Mutations in a nanobody against a PDZ domain of Multiple PDZ domain protein

The target is a PDZ domain of human Multiple PDZ domain protein, and the binder is a nanobody; residues are numbered sequentially along each chain.

Target: HIELEKGSKGLGFSILDYQDPIDPASTVIIIRSLVPGGIAEKDGRLLPGDRLMFVNDVNLENSSLEEAVEALKGAPSGTVRIGVAKP
Starting nanobody, the first incumbent: QVQLQESGGGLVQPGGSLRLSCAASGDIVIIVETGWYRQAPGHQRELVAVKNSRGGTDYTESVKGRFTISRDNARKMVYLQMNSLKPEDTAVYYCNALAIVRRSGRKSTDEYWGQGTQVTVSS

Co-folded model of the target and the binder:
């Protein structure tokens, strides 16, 4: 997993739900884009297209986009653990 | 670099059919969303059909039931099947995509447009 330091400006990336090519009836959460100059871009390990698997203790493998956004917004400032799968 | 190229336009009689194709080339990781727009002379470009990131589709009211958007992810192709064509459908049709692309070793998310293909519906 990846650890990022969430500050007042957040983690510096956006997400979207994308139709799973293996199971078209479901969606996966992926990184849409990185905020220029943001924490995620400066760290360099998260890239657009990566699948977001979890945030801290919240599993996102079967989550809605809304649930994933809430998990990211709700993560406390400080160290945030992020699980990703590369495509 | 990344390019979208439309094909399949032409002259057709009212009631006829055409199938437009949009070939996406370049170092594309994912096509996130894609759609077709059209523009007639003297008019603003308008949305015709979209296929969103979740695989859902939507159409402008005037083409519902007549046009069908589809895509082939493996071939990086987007299609628009146009049936029961009317003179009002005459326009240049543009392919559009929001895509995650690899550029100079980096990944970014950008919007791309094709150059357009002319569709003319006339008797």
């Amino acid at each position: 997993h990846i650890e990022l330091e969430k500050g007042s400006k957040g983690l510096g990336f956006s997400i979207l739900d994308y139709q799973d090519p293996i199971d078209p009836a479901s969606t996966v959460i992926i990184i849409r884009s990185l905020v220029p100059g943001g924490i995620a871009e400066k760290d360099g390990r998260l890239l657009p297209g990566d699948r977001l698997m979890f945030v801290n203790d919240v599993n996102l493998e079967n989550s809605s986009l809304e649930e994933a956004v809430e998990a990211l917004k709700g993560a406390p400032s400080g160290t945030v653990r992020i699980g990703v799968a590369k495509p | 670099q990344v390019q979208l190229q439309e094909s399949g336009g032409g002259l057709v009689q009212p009631g006829g059919s055409l199938r437009l194709s949009c070939a996406a080339s370049g170092d594309i990781v994912i096509i996130v969303e894609t759609g077709w727009y059209r523009q007639a002379p003297g008019h603003q470009r308008e949305l015709v059909a979209v296929k969103n990131s979740r695989g859902g589709t939507d159409y402008t009211e005037s083409v519902k039931g007549r046009f069908t958007i589809s895509r082939d992810n493996a071939r990086k192709m987007v299609y628009l099947q146009m049936n029961s064509l009317k003179p009002e459908d005459t326009a240049v049709y543009y392919c559009n995509a929001l895509a995650i692309v690899r550029r100079s070793g980096r990944k970014s998310t950008d919007e791309y447009w094709g150059q357009g293909t002319q569709v003319t519906v006339s008797s």

Everything said here about binding and structure was computed, not measured in an experiment.

The first mutant carried a single mutation in CDR3, K107G. Its predicted affinity rose, and it became the incumbent. K107 had packed against the target's P48, whereas G107 only grazed L47 and P48. The gains came from its neighbours: the backbone of the binder's I31 now hydrogen-bonded to Y18, I100 packed on G49, and R102 packed on L47. A likely reason is that removing a long, charged side chain from a nonpolar patch let the surrounding residues settle closer.

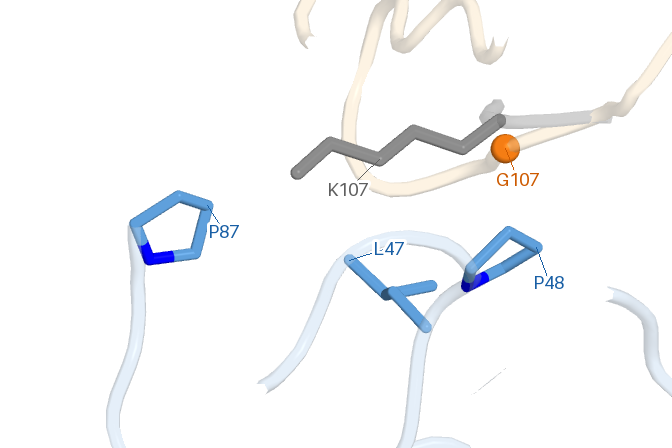
Close-up of K107G near the target's L47, P48 and P87, with the old side chain in gray, the new one in orange and the target's residues in blue. Only one of the repeated predictions is pictured each time, with dashes for its possible hydrogen bonds; the text follows the consensus of the predictions, so the two can differ.

The next mutant combined I30Y in CDR1, N52K in CDR2, and I100V and T109E in CDR3. Predicted affinity fell sharply, so the incumbent stayed. In the incumbent, I30 packed on the target's Y18, I100 on P48 and G49, and the side chain of T109 hydrogen-bonded to the backbone of R32; N52 had no steady contact. The mutant's modelled complex was too uncertain to show what the new side chains did. The fall therefore belongs to the four mutations together, and the contacts cannot say which one mattered.

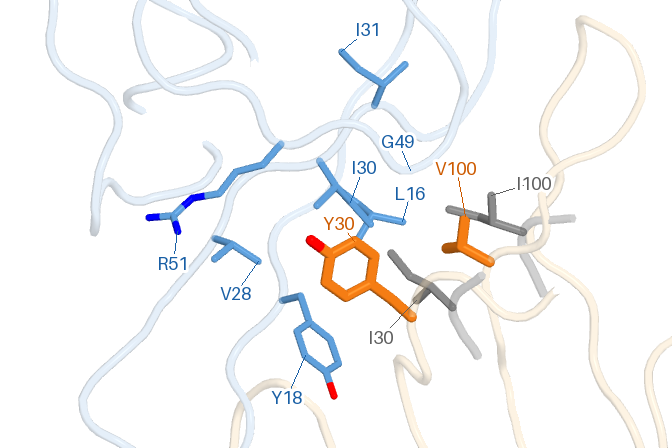
Close-up of I30Y and I100V, with target residues including L16, Y18, I30 and G49.

I30T, S53K, G107Q and T109D came next, spread over all three CDRs. Predicted affinity again fell sharply, and the incumbent was kept. S53, in CDR2, had packed on Y18, hydrogen-bonded through its side chain to the backbone of D17, and paired backbone to backbone with Q19. K53 kept the Q19 pairing and formed a salt bridge with D17, but R54 beside it lost its packing on D17 and T27. T30 still packed on Y18, Q107 merely brushed S33, and D109 lost the bond to R32. The whole pose also shifted, costing I31 its backbone bond to Y18. One possible reason is that K53 and R54, both positive, competed for the same aspartate.

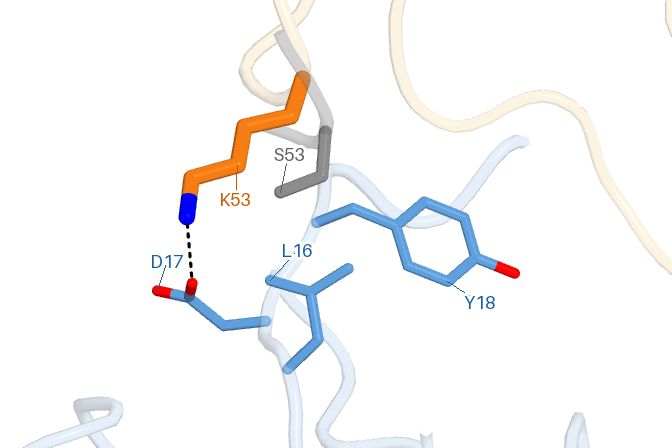
Close-up of S53K beside the target's L16, D17 and Y18.

Another mutant brought in three aromatic side chains: I30F, S53W and G107Y. Its predicted affinity fell, and the incumbent remained. The nanobody now sat differently on the target. F30 packed on G49 and P87 instead of Y18. W53 packed on Y18, I30, R51, K86 and P87, with a side-chain hydrogen bond to the backbone of G49, while Y107 packed on S33 and P48. These were substantial contacts, yet the former ones of S53 with D17 and Q19 were gone. Because the pose changed, the result says little about how each aromatic would behave in the incumbent's arrangement.

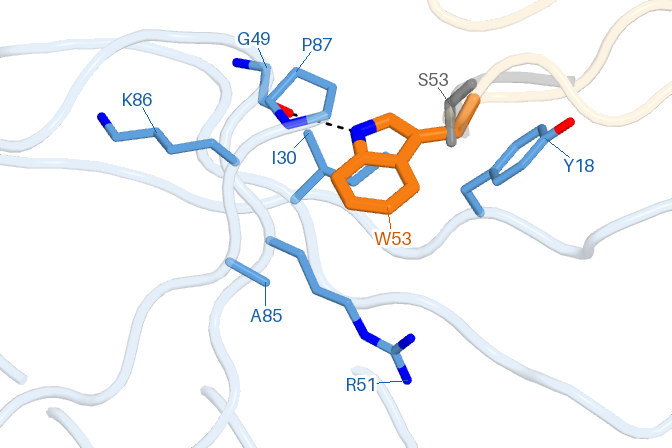
Close-up of S53W, with the old binder laid onto the new pose, near the target's Y18, I30, G49, R51, K86 and P87.

I30D was then joined by two CDR3 mutations, R102Y and R106H. Predicted affinity fell sharply, leaving the incumbent in place. R102 had been a busy residue: it packed on L47 and P87, hydrogen-bonded through its side chain to the backbone of P48, and formed a salt bridge with D50. R106 had only grazed L47. No reliable pose emerged for the mutant, but tyrosine is uncharged at R102's position and could not have replaced the salt bridge, which may have contributed. The share of each mutation is unresolved.

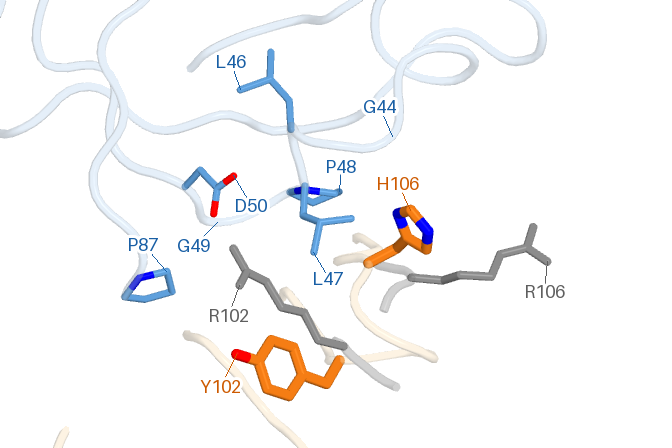
Close-up of R102Y and R106H, with the mutant laid onto the earlier design's pose, near the target's L47, P48, D50 and P87.

The next mutant tested G107Y alone. Predicted affinity fell, and the incumbent held. Y107 did pack on L47 and P48, where G107 had made only light contact. In exchange, I100 lost its packing on G49, and R102 lost both its packing on L47 and its hydrogen bond to the backbone of P48. Since nothing else was mutated, the fall can be assigned to this change in this background. The bulky ring probably displaced neighbours that had been using the same patch.

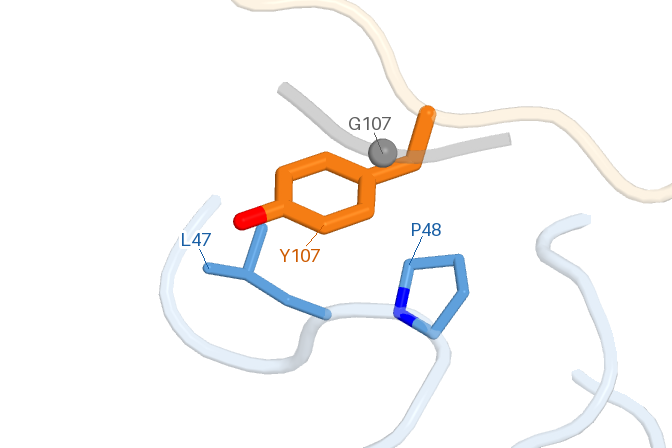
Close-up of G107Y against the target's L47 and P48.

Four CDR3 mutations followed together: L98K, R102I, G105M and G107Y. Predicted affinity fell sharply, and the incumbent was unchanged. L98 had lightly touched R32, and G105 had lightly touched L47; neither K98 nor M105 made a steady contact. I102 made none either, so all of R102's interactions with L47, P48, D50 and P87 vanished. Y107 packed on P48, but I100 lost G49. Isoleucine has no charge to offer D50, a plausible part of the loss. G107Y alone had already lowered predicted affinity, and the other three mutations cannot be separated.

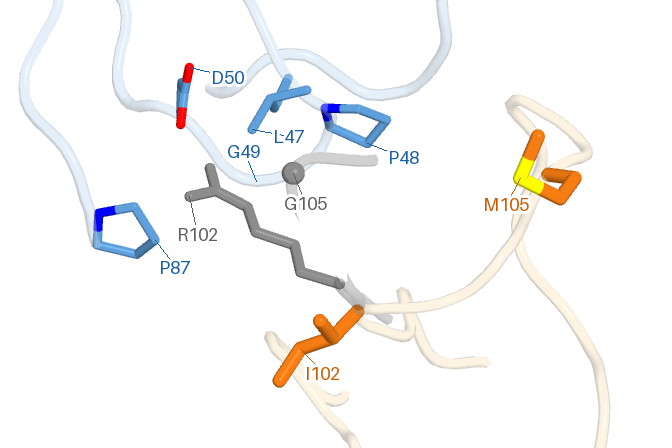
Close-up of R102I and G105M near the target's L47, P48, G49, D50 and P87.

I30F, I31V, S53N and T109I made up the next mutant. Predicted affinity fell sharply, and the incumbent survived. The four original residues covered a good deal of the interface: I30 packed on Y18, the backbone of I31 bonded to Y18, S53 engaged D17, Y18 and Q19, and T109 reached the backbone of R32. The new pose was too uncertain to trace their replacements. What chemistry does say is that isoleucine's side chain cannot hydrogen-bond as threonine's did at position 109, which may have hurt, though the blame is shared.

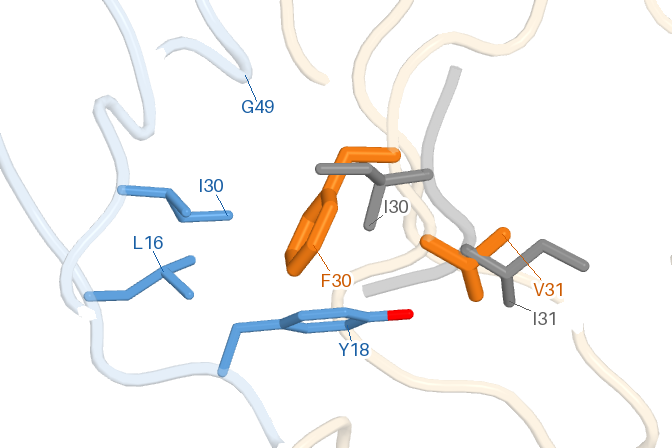
Close-up of I30F and I31V, with the mutant laid onto the earlier design's pose, near the target's L16, Y18, I30 and G49.

Another combination put arginine at two positions, I30R and S53R, alongside I100L and G107Y. Predicted affinity fell sharply, so the incumbent was retained. I30 and S53 had both packed on Y18, and I100 on P48 and G49. The model did not settle on a dependable pose, so no new contacts can be described. Replacing the nonpolar I30 with a charged side chain may have been costly, but G107Y was already unfavourable by itself in this background, and the contributions remain mixed.

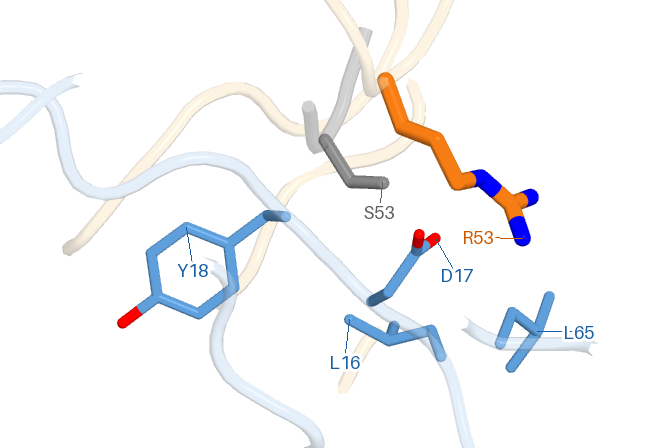
Close-up of S53R near the target's L16, D17, Y18 and L65.

Next came I30V and I31Y in CDR1, G55T in CDR2 and R102F in CDR3. Predicted affinity fell sharply, and the incumbent stood. G55 had only skimmed Q19, whereas R102 held the salt bridge with D50 along with its contacts to L47, P48 and P87. Phenylalanine could still pack on nonpolar neighbours but could not pair with D50, a reasonable partial explanation. With the mutant's pose unresolved, the effects of V30, Y31 and T55 cannot be judged.

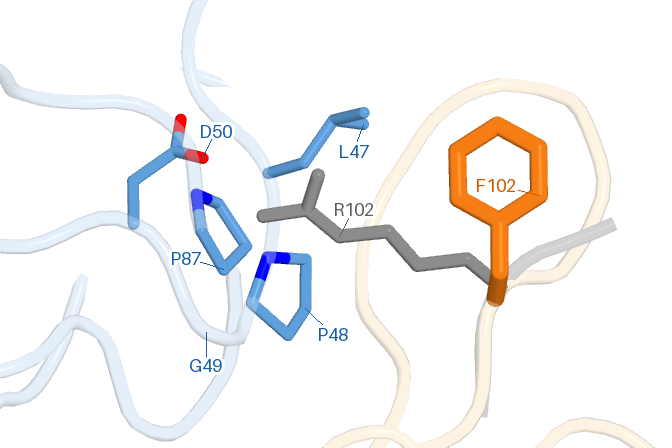
Close-up of R102F, with the mutant laid onto the earlier design's pose, near the target's L47, P48, G49, D50 and P87.

The following mutant carried I30Y, R54K and I100H. Predicted affinity fell sharply, and the incumbent was not replaced. R54 had packed on D17 and T27 and formed a salt bridge with D17. Lysine keeps the positive charge, so loss of charge is not an obvious explanation there. At position 100, histidine is more polar than isoleucine and may have suited P48 and G49 less well. That remains a guess, because the modelled pose was unreliable and the three mutations came together.

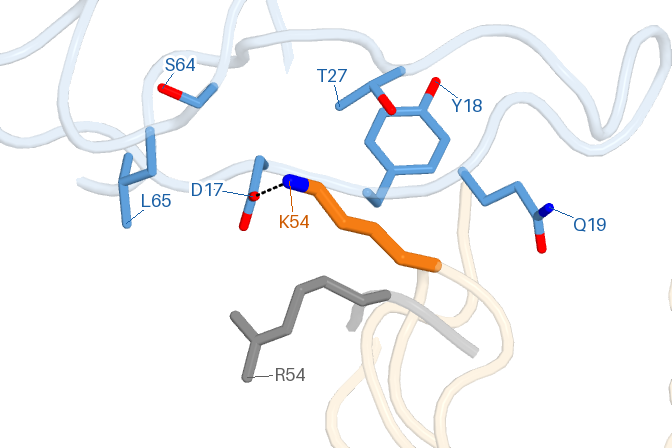
Close-up of R54K near the target's D17, Y18, Q19 and T27.

I30F, G107Y and T109E were then combined. Predicted affinity rose, making this mutant the incumbent. F30 packed on the target's Y18, I30, P48 and G49, a wider surface than the binder's I30 had covered. Y107 packed on L47 and P48, and E109 formed a salt bridge with R32 in place of T109's bond to that residue's backbone. S53 also gained packing on L16, and I100 on R32. The losses seen with G107Y alone recurred: I100 left G49, and R102 lost L47 and the backbone of P48. Something in the combination outweighed them, perhaps the attraction between E109 and R32, but the credit cannot be divided between F30 and E109.

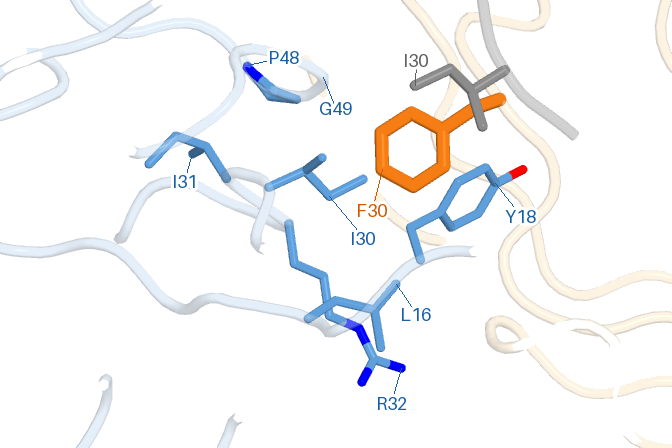
Close-up of I30F among the target's Y18, I30, P48 and G49.

On this new incumbent, F30Y, S53Y and G55R were tried. Predicted affinity fell sharply, and the incumbent stayed. F30 had been packing on Y18, I30, P48 and G49; S53 had been touching L16 and Y18 while bonding to D17 and Q19; G55 had only brushed Q19. Tyrosine adds a polar hydroxyl to phenylalanine's ring, which may fit a largely nonpolar pocket less well. The mutant gave no trustworthy pose to check this against, and the other two mutations could equally be responsible.

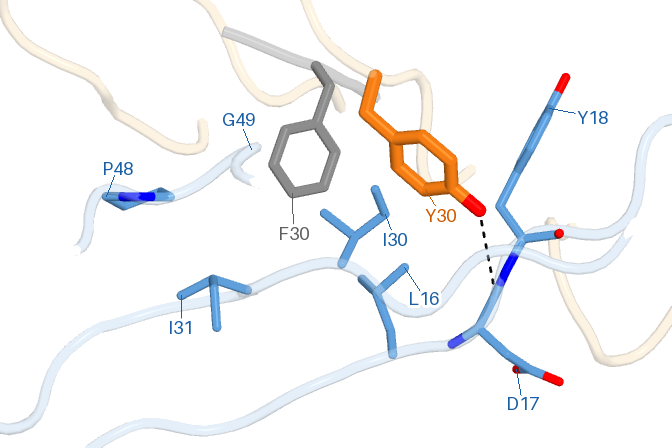
Close-up of F30Y near the target's Y18, I30, P48 and G49.

F30L, R54Y, G55P and L98I formed the next mutant. Predicted affinity fell sharply, with no change of incumbent. Here F30's broad packing and R54's salt bridge with D17 were both at stake, while G55 and L98 had made only light contacts, with Q19 and R32. Tyrosine lacks the positive charge needed to pair with D17, a likely contributor. The modelled complex was again too uncertain to separate the four effects.

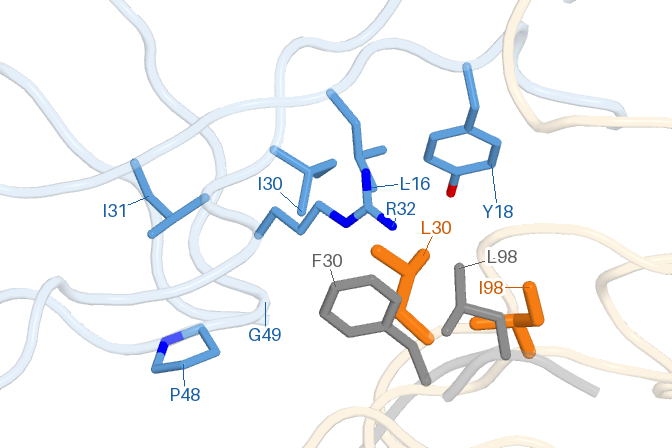
Close-up of F30L and L98I near the target's Y18, I30, R32, P48 and G49.

The next mutant joined I31F and V32I in CDR1 with S53W in CDR2 and Y107F in CDR3. Predicted affinity rose, and it became the incumbent. W53 packed on L16, D17 and Y18, hydrogen-bonded to D17 and kept the backbone pairing with Q19. I32 packed on R32 as well as L16, which V32 had already touched. F31 kept the backbone bond to Y18, and F107 packed on L47 and P48 just as Y107 had. Framework residue N73 gained a hydrogen bond to Y18, while I100 lost its packing on R32. Tryptophan's large aromatic surface probably helped, though the four mutations were not tested apart.

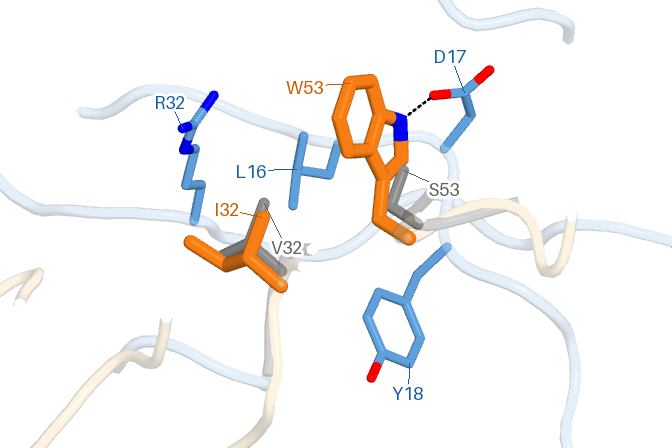
Close-up of S53W and V32I near the target's L16, D17, Y18 and R32.

I32L, I100L and R106E were tried on that background. Predicted affinity fell sharply, and the incumbent was kept. L32 touched L16 and R32 only lightly, where I32 had packed on both. L100 still packed on P48, as I100 had. R106 had formed a salt bridge with E41, and E106 made no steady contact. Two negative charges repel, so the swap at 106 is a plausible cause, although the weaker contact at position 32 may also have counted.

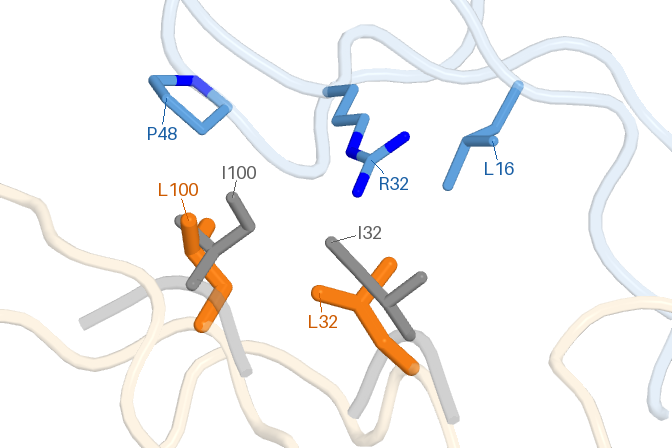
Close-up of I32L and I100L near the target's L16, R32 and P48.

The best design overall was therefore the mutant with I31F, V32I, S53W and Y107F, built on the earlier changes. Its predicted affinity was far above that of the starting nanobody, and its modelled interface was confident.

Final nanobody: QVQLQESGGGLVQPGGSLRLSCAASGDIVFFIETGWYRQAPGHQRELVAVKNWRGGTDYTESVKGRFTISRDNARKMVYLQMNSLKPEDTAVYYCNALAIVRRSGRFSEDEYWGQGTQVTVSS

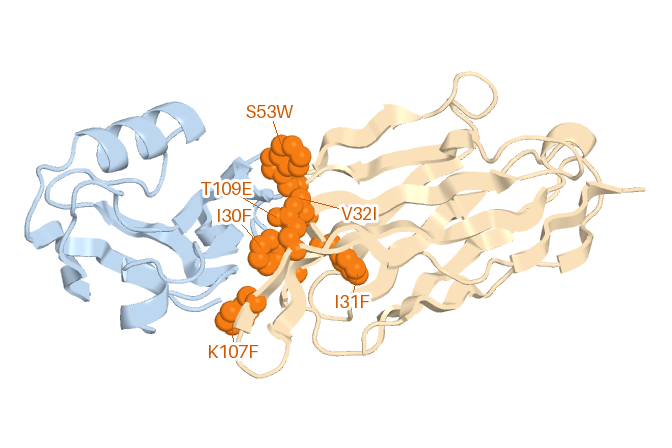
The whole final complex, with the target in pale blue, the binder in pale orange and the side chains that differ from the start as orange spheres.

The predictions favor a binder that places nonpolar surface against this target and matches its charges around the edge. At position 30, phenylalanine suits the patch formed by Y18, I30, P48 and G49, but it also appeared in mutants that fell, so it depends on its companions. Tyrosine, smaller nonpolar residues and charged residues there all came with falls, though never alone. At 53, tryptophan is favored when it sits over L16, D17 and Y18; in a different pose it did not help. Isoleucine is the choice at 32, against L16 and R32, and at 100, against P48.

For charge, keep arginine at 54 for D17 and at 106 for E41, and place glutamate at 109 for R32. Glutamate at 109 also featured in one mutant that fell, and the shorter aspartate made no steady contact. Every replacement of R102 accompanied a sharp fall, so it is safer left alone, although some of its early contacts were later lost.

Position 107 depends most clearly on context. Glycine was better than lysine at first, and tyrosine alone was worse than glycine, yet an aromatic residue there belongs to the best design, packing on L47 and P48. Avoid uncharged or like-charged residues opposite the target's charged ones, and avoid judging any side chain by its own contacts alone: a new contact can cost its neighbours theirs.